# Side-chain edits in a minibinder against a bacterial LuxR family regulator

A tryptophan on a helix, next to a patch of leucines, was the most distinctive residue of the site on the target, a bacterial LuxR family transcriptional regulator. The binder was a 69-residue miniprotein. All structures and outcomes below were computed, and none was checked by experiment.

Target sequence: MDQEKKHKLKQEYKQTPQPMGIFRLRNLVNHKILVGSSTSLDKKFNGLQMSLDSGVYPSKDLIRDWTEYGRESFVFEILDELEPRDVPDYQVKADLKALEELWLEKLKPFEERGYNWKNKNKYMAK

Starting binder sequence: RRSIRRFVDMFLFFAEGMKSPASLNKAYDYVLRRLRIHFPPDPETEDEVADAEREIRRIYEALLERIRQ

In silico complex, binder last:
């Protein structure tokens, strides 16, 4: 593949609006999942990898599994995309929160099923 | 053409298995809000959007009835 072609494709990707929405980080070994949301899903995946590699993340179970099984045992999946509104003062975070709550209700990624906290007031808010 | 029907499917997806009127209402409100955002007033789609809203409401009311029994 032409090096200039590779560079051009990378530049076009960076200039394309990044998807926002709901993600799932899935452990392929034990099938546990982490469900979350982001206004930039690509940046979220990179940031999550850096946080887990450094051992700095609220879920001790996720840190332990990430360290023990390794990065390659996890898959980052986009579950849902939220299309932005082209309107002034659009409250995208409120819509993301509502959508995340629906996915949490659907998938119930708590305790043995996953790494999310069942009651956010019980632990640090994420 | 854009698919208005996906919003009916979206409501069915989230509502499946819900046992709480509060959870069901959250799904209902979210899906109707997103439908209105994706399809602003437009004579070409207004009838189809209204049909989808009526179908989502019918399903919502049927599910509420089932929970109450």

Residues numbered 80 or higher belong to the target, and lower numbers belong to the binder. In the starting model, Phe13 and Phe14 on the binder's first helix lay against the tryptophan, Trp103, and its neighbours. Glu16 and Met18 in the following loop met Lys106 and Glu105, respectively. The second helix placed Tyr30 on Ala98, Leu99 and Leu102, Arg33 and Arg34 by Asp95, and Ile37 against Arg85. Each mutant was made from, and compared with, the best design up to that point, called the parent sequence.

## 1. Positions 13, 26, 33 and 34

With p.Phe13Lys, p.Lys26Ser, p.Arg33Leu and p.Arg34Lys, the predicted hold on the target was far looser than that of the parent sequence. No reliable bound arrangement emerged. The edits removed an aromatic ring from Trp103 and both arginines that had formed salt bridges with Asp95, so the loss could not be traced to one position.

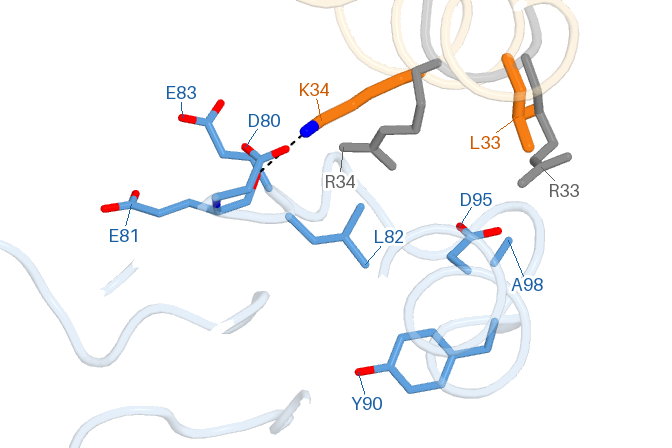
Binder edits p.Arg34Lys and p.Arg33Leu near target Glu83, Tyr90 and Asp95, with old side chains gray, new ones orange and target residues blue. Each close-up shows one of several predicted models, with close polar atoms joined by dashes; the text follows the consensus of the predictions, so the two can differ.

## 2. Positions 13 and 23

The edits p.Phe13Ile and p.Ser23Lys brought a large loss of predicted affinity. Ile13 kept the backbone hydrogen bond to Lys106 but lost the ring's packing against Trp103 and Lys106. Lys23, on the second helix, gained a salt bridge with Glu105, which apparently could not compensate.

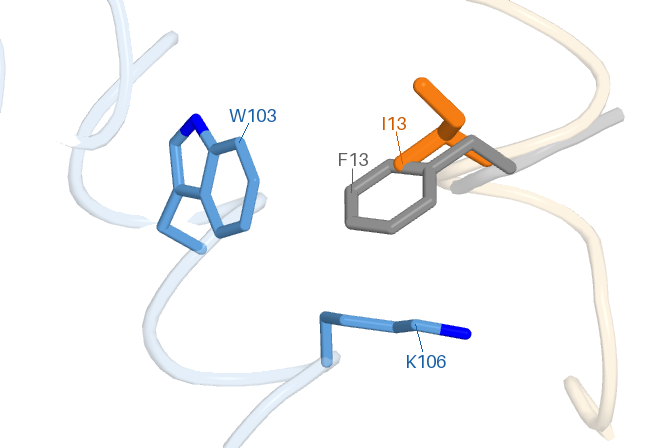
The p.Phe13Ile edit beside target Trp103 and Lys106.

## 3. Positions 33 and 37

After p.Arg33Lys and p.Ile37Phe, modelled affinity appeared lower than for the parent sequence. Phe37 still rested on Arg85, but Lys33 lost the salt bridge with Asp95. Charge alone may not have sufficed, since lysine lacks arginine's reach and broad hydrogen-bonding end.

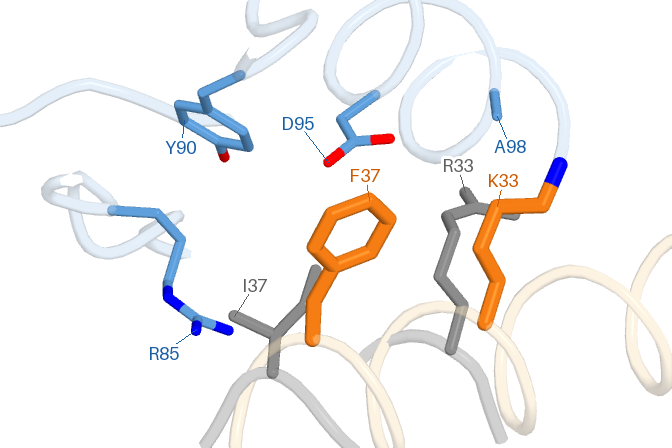
The p.Ile37Phe and p.Arg33Lys edits near target Arg85, Tyr90 and Asp95.

## 4. Positions 6 and 13

In the p.Arg6Lys and p.Phe13Met mutant, predicted recognition of the target was poorer. Neither residue at position 6, on the first helix, made a lasting contact, and Met13 preserved the interactions with Trp103 and Lys106. The contacts therefore left the decline unexplained, although flexible methionine may fit less snugly than a flat ring.

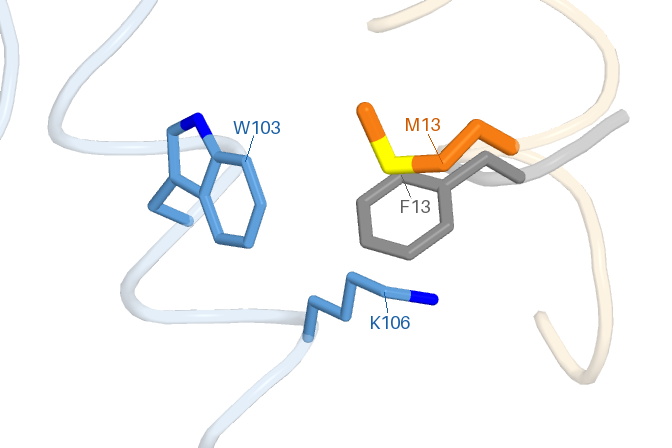
The p.Phe13Met edit beside target Trp103 and Lys106.

## 5. Positions 13 and 37

Against the parent sequence, p.Phe13Leu with p.Ile37Val gave a much looser computed hold. Leu13 touched Trp103 and kept the backbone bond to Lys106, but no longer packed against that lysine. Val37 stayed on Arg85 and added a backbone hydrogen bond to it and contact with Tyr90, making position 13 the likelier source of the loss.

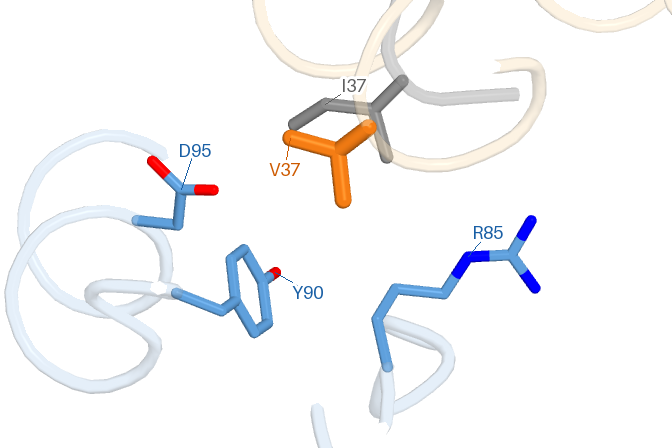
The p.Ile37Val edit near target Arg85, Tyr90 and Asp95.

## 6. Positions 14 and 27

Combining p.Phe14Leu and p.Ala27Leu led to a steep drop in predicted affinity. Phe14 had spanned Leu99, Leu102 and Trp103, whereas Leu14 met only Trp103 and Lys106. Leu27, on the second helix, pressed more closely on Leu102, Lys26 paired with Glu101, and Glu16 gained a backbone hydrogen bond to Lys106. These gains seemingly did not replace the ring's coverage of the leucine patch.

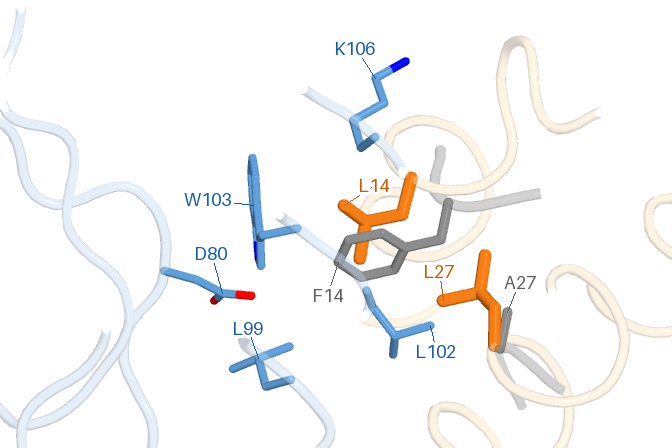
The p.Phe14Leu and p.Ala27Leu edits among target Leu99, Leu102, Trp103 and Lys106.

## 7. Positions 14 and 37

With p.Phe14Met and p.Ile37Glu, computed affinity appeared far below that of the parent sequence. The binder could not be placed with confidence. Glutamate might in principle have paired with Arg85, but it replaced a nonpolar contact just as the ring on the leucine patch was removed.

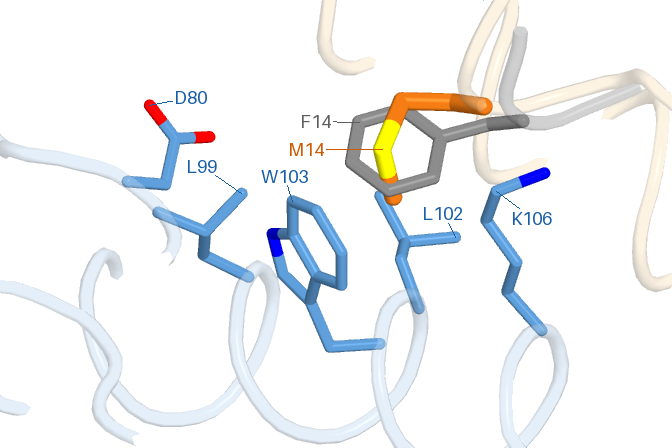
The p.Phe14Met edit near target Leu99, Leu102 and Trp103.

## 8. Positions 13, 26 and 30

The mutant carrying p.Phe13Tyr, p.Lys26Arg and p.Tyr30Trp was predicted to recognize the target less well. Tyr13 kept the phenylalanine's contacts, and Arg26, like the lysine, only grazed Glu101 and Leu102. Trp30 retained the tyrosine's partners, reached Leu82 and hydrogen-bonded to Asp95. These richer contacts did not account for the decline.

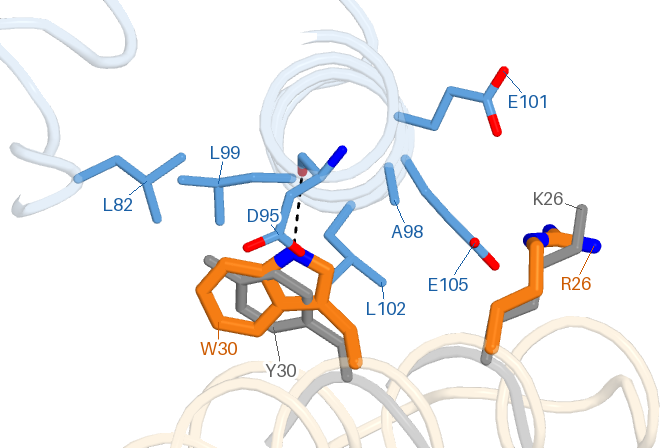
The p.Tyr30Trp and p.Lys26Arg edits near target Leu82, Asp95, Leu99, Glu101 and Leu102.

## 9. Positions 13, 33, 34 and 37

Together, p.Phe13Glu, p.Arg33Asn, p.Arg34Lys and p.Ile37Asp greatly loosened the modelled hold. No dependable complex was obtained. Acids replaced the nonpolar groups on Trp103 and Arg85 while both partners of Asp95 changed, which probably disturbed both ends of the interface.

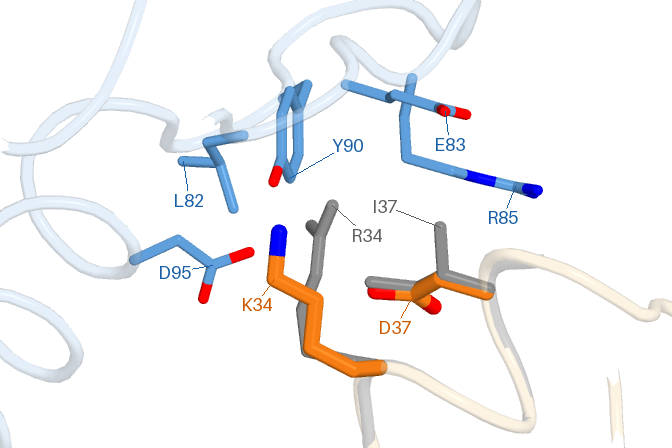
The p.Arg34Lys and p.Ile37Asp edits near target Glu83, Arg85, Tyr90 and Asp95, with the mutant overlaid on the earlier design's pose.

## 10. Positions 6, 13, 14 and 38

The edits p.Arg6Met, p.Phe13Leu, p.Phe14His and p.His38Asn produced a loss of predicted affinity. Leu13 kept only its backbone bond to Lys106, and the more polar His14 touched Leu102 and Trp103 but not Leu99. Met6 stayed clear of the target, Asn38 brushed Arg85 where histidine had brushed Glu83, and Ser23 gained contact with Glu105. Thinner nonpolar packing was a plausible cause.

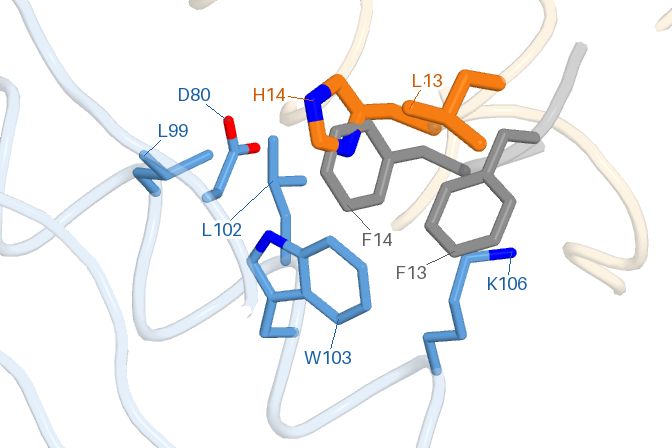
The p.Phe14His and p.Phe13Leu edits near target Leu99, Leu102, Trp103 and Lys106.

## 11. Positions 13, 14 and 34

For p.Phe13Gln, p.Phe14Tyr and p.Arg34Tyr, expected affinity fell well below that of the parent sequence. Gln13 retained just the backbone bond, and Tyr14 hydrogen-bonded to Asp80, so neither lay against Trp103. Tyr34 kept the arginine's contacts with Leu82 and the Glu83 backbone but lost Tyr90 and Asp95. New contacts from Glu16, Ser23 and His38 apparently fell short of offsetting these changes.

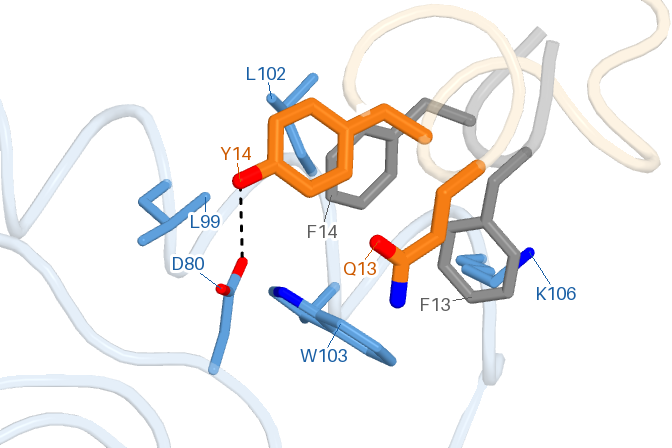
The p.Phe14Tyr and p.Phe13Gln edits near target Asp80, Leu99, Trp103 and Lys106.

## 12. Positions 13, 27, 30 and 34

With p.Phe13Leu, p.Ala27Pro, p.Tyr30Trp and p.Arg34Lys, predicted recognition was far poorer. The binding position was left uncertain. Proline lacks the backbone amide hydrogen that a helix needs and may have distorted the second helix, but the other edits had each already appeared in a weaker mutant.

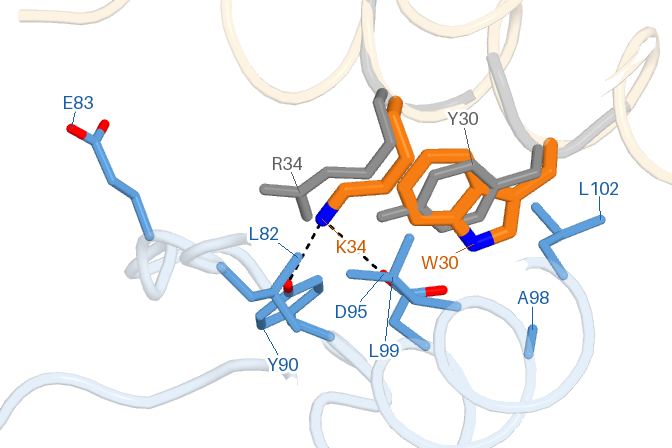
The p.Tyr30Trp and p.Arg34Lys edits near target Leu82, Tyr90, Asp95 and Leu99.

## 13. Positions 14 and 26

The p.Phe14Tyr and p.Lys26Glu mutant had a looser predicted hold than the parent sequence. Tyr14 again bonded to Asp80 and covered Leu99 and Leu102 while leaving Trp103, suggesting that its hydroxyl drew the ring aside. Glu26 put a negative charge close to Glu101, and Ser23 gained contact with Glu105. Either the shifted ring or the repulsion could have been responsible.

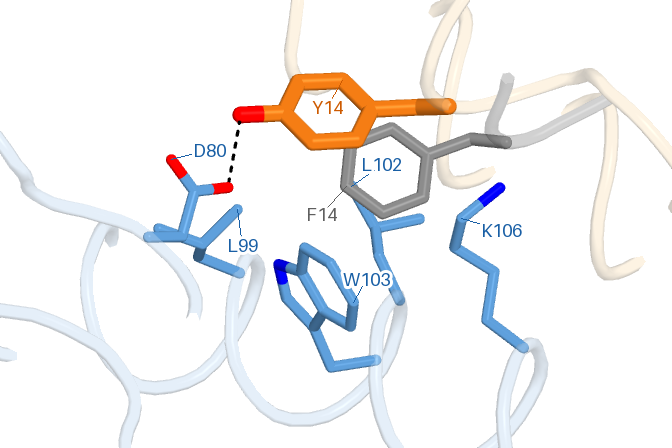
The p.Phe14Tyr edit among target Asp80, Leu99, Leu102 and Trp103.

## 14. Positions 14, 27 and 34

Introducing p.Phe14Ile, p.Ala27Ile and p.Arg34Met caused a large loss of computed affinity. No trustworthy binding mode remained. Branched isoleucines may have fitted poorly around Leu102, and methionine could not reproduce the arginine's polar bonds to Glu83, Tyr90 and Asp95.

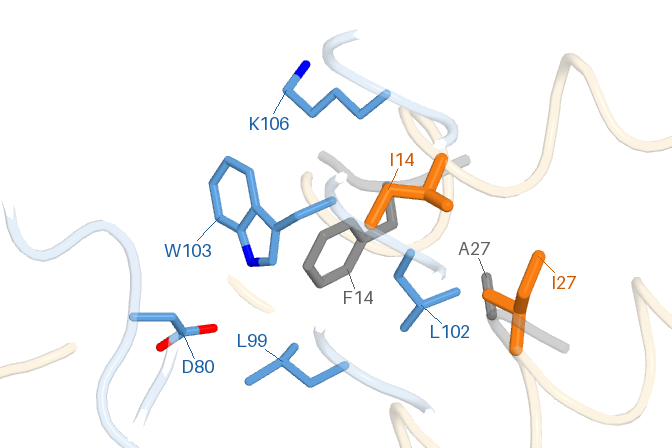
The p.Phe14Ile and p.Ala27Ile edits near target Leu99, Leu102 and Trp103.

## 15. Positions 14, 34, 37 and 38

After p.Phe14Leu, p.Arg34Leu, p.Ile37Phe and p.His38Arg, modelled affinity appeared much lower. The complex was again poorly defined. Leucine had previously failed to span the leucine patch from position 14, and here position 34 also lost its polar group, so several causes were possible.

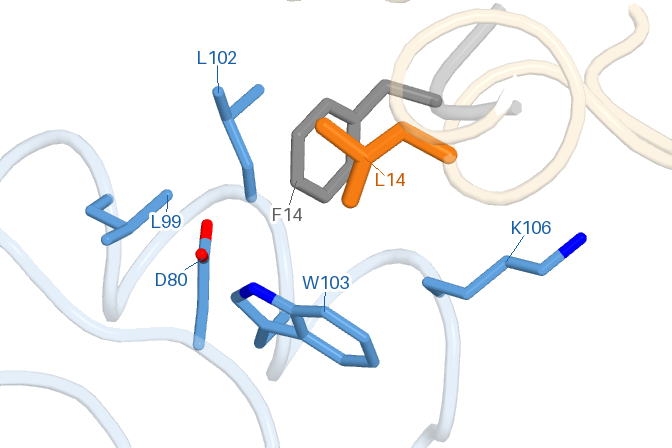
The p.Phe14Leu edit near target Leu99, Leu102 and Trp103.

## 16. Positions 16 and 30

In the p.Glu16Asp and p.Tyr30Phe mutant, predicted recognition was improved over the parent sequence. Asp16 kept the salt bridge with Lys106, and Phe30 still covered Ala98, Leu99 and Leu102. The unchanged contacts offered no explanation, though a ring without a hydroxyl may have suited this nonpolar surface better. Both edits were carried into the new parent sequence.

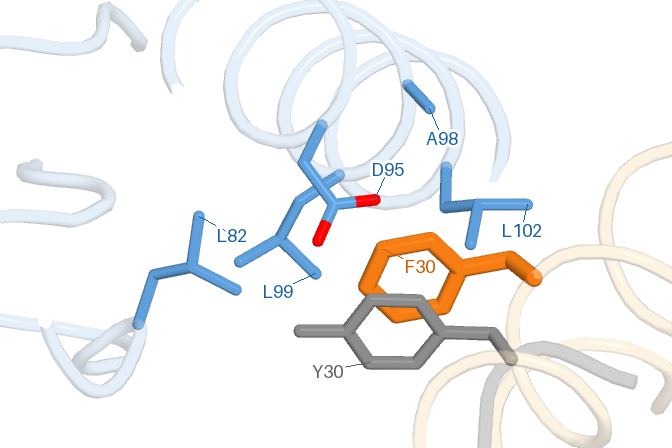
The p.Tyr30Phe edit near target Ala98, Leu99 and Leu102.

## 17. Positions 14 and 33

Relative to the new parent sequence, p.Phe14Gln with p.Arg33Val had a far looser computed hold. The model did not settle on a credible placement. A polar amide was probably ill suited to the leucine patch, and valine could not form a salt bridge with Asp95.

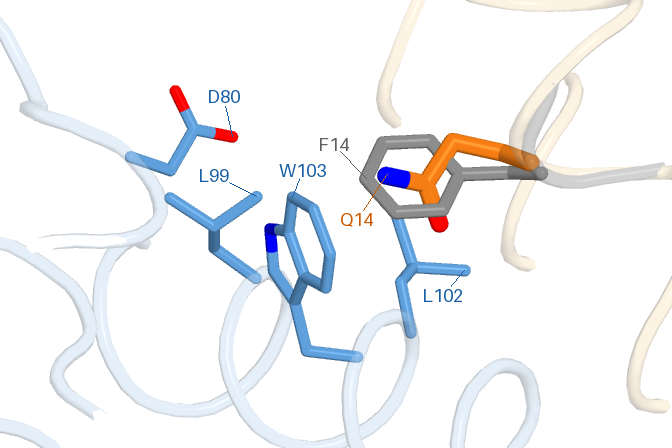
The p.Phe14Gln edit near target Leu99, Leu102 and Trp103, with the mutant overlaid on the earlier design's pose.

## 18. Positions 9, 31, 34 and 38

The edits p.Asp9Arg, p.Val31Ala, p.Arg34Gln and p.His38Gln yielded a gain in predicted affinity. Positions 9 and 31, on the first and second helices, made no persistent contact before or after. Gln34 replaced the arginine's interactions with Leu82, Tyr90 and Asp95 with a hydrogen bond to Asp95, against which Arg33 now also packed. Gln38 only skimmed Glu83 and Arg85, whereas His38 had bonded to Glu83 in this parent sequence.

The sparser contacts did not explain the gain, but arginine was evidently dispensable at position 34. All four edits were carried forward.

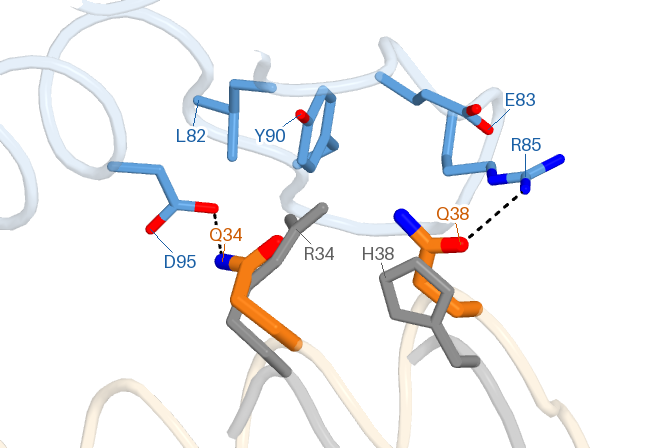
The p.Arg34Gln and p.His38Gln edits near target Glu83, Arg85, Tyr90 and Asp95.

## 19. Positions 23, 30 and 37

With p.Ser23Phe, p.Phe30Leu and p.Ile37Val, computed affinity appeared higher than for the parent sequence. Phe23 traded serine's hydrogen bond to Glu105 for packing along Glu101 and Glu105, whose side chains have nonpolar stems. Leu30 contacted Asp95 and Leu99, giving up Ala98 and Leu102, while Val37 stayed against Arg85 and Tyr90.

Elsewhere, Lys26 settled against Ala98 and Glu101, Phe14 reached Lys106, and Asp16 lost its salt bridge. Broader packing along the target helix may have outweighed the lost polar bonds, though no edit was tested alone. All three were retained.

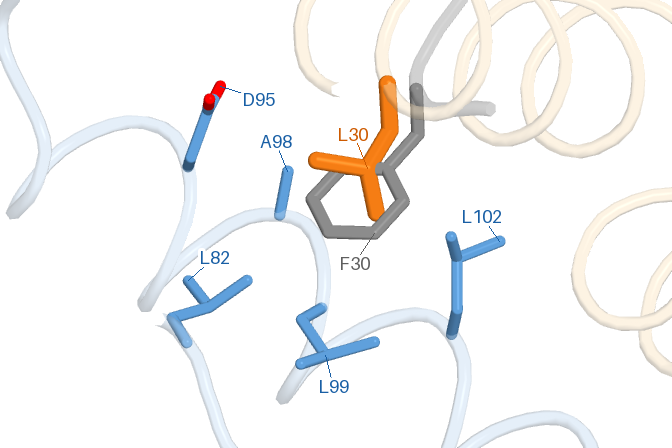
The p.Phe30Leu edit near target Asp95, Ala98, Leu99 and Leu102.

## The resulting design

Mutant 19 was the best design overall, with a confidently modelled interface and predicted binding far stronger than at the start. Its net edits were p.Asp9Arg, p.Glu16Asp, p.Ser23Phe, p.Tyr30Leu, p.Val31Ala, p.Arg34Gln, p.Ile37Val and p.His38Gln.

Final binder sequence: RRSIRRFVRMFLFFADGMKSPAFLNKAYDLALRQLRVQFPPDPETEDEVADAEREIRRIYEALLERIRQ

In this model, Arg6 formed a salt bridge with Asp80, as did Lys26 with Glu101. Gln34 hydrogen-bonded to Tyr90 and Asp95, and Gln38 to Arg85 and the Glu83 backbone. Arg2 lay near the like-charged Arg85, a possible remaining weakness.

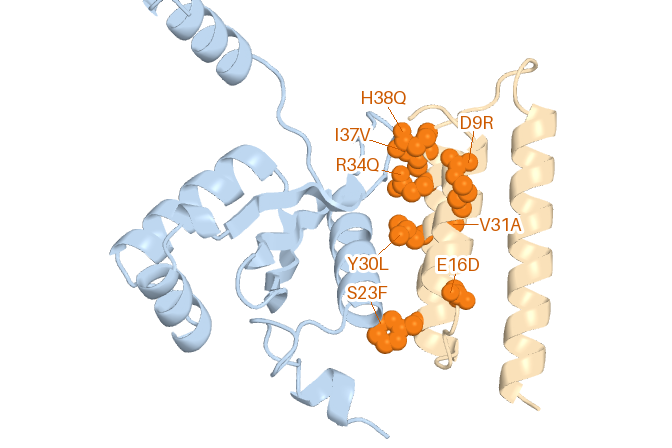
The whole final complex, with the target pale blue, the binder pale orange and side chains that differ from the start shown as orange spheres.

## What the predictions favor at this site

The predictions favored phenylalanine at binder positions 13 and 14, covering target Trp103, Lys106, Leu99 and Leu102, and arginine at 33, paired with Asp95. Every mutant that replaced one of these fared worse, although each carried other edits too.

Around that core, the better designs had a nonpolar phenylalanine or leucine at 30 and isoleucine or valine at 37, against Arg85 and Tyr90. The best also had a ring at 23 along Glu101 and Glu105, lysine at 26 opposite Glu101, and glutamines at 34 and 38 to supply hydrogen bonds.

The predictions argued against aliphatic or polar replacements for the paired phenylalanines, and even against tyrosine there. With less certainty, they disfavored acids at 26 or 37, tryptophan at 30, and proline or large branched side chains at 27. Added hydrogen bonds or salt bridges did not rescue any mutant that gave up packing around Trp103.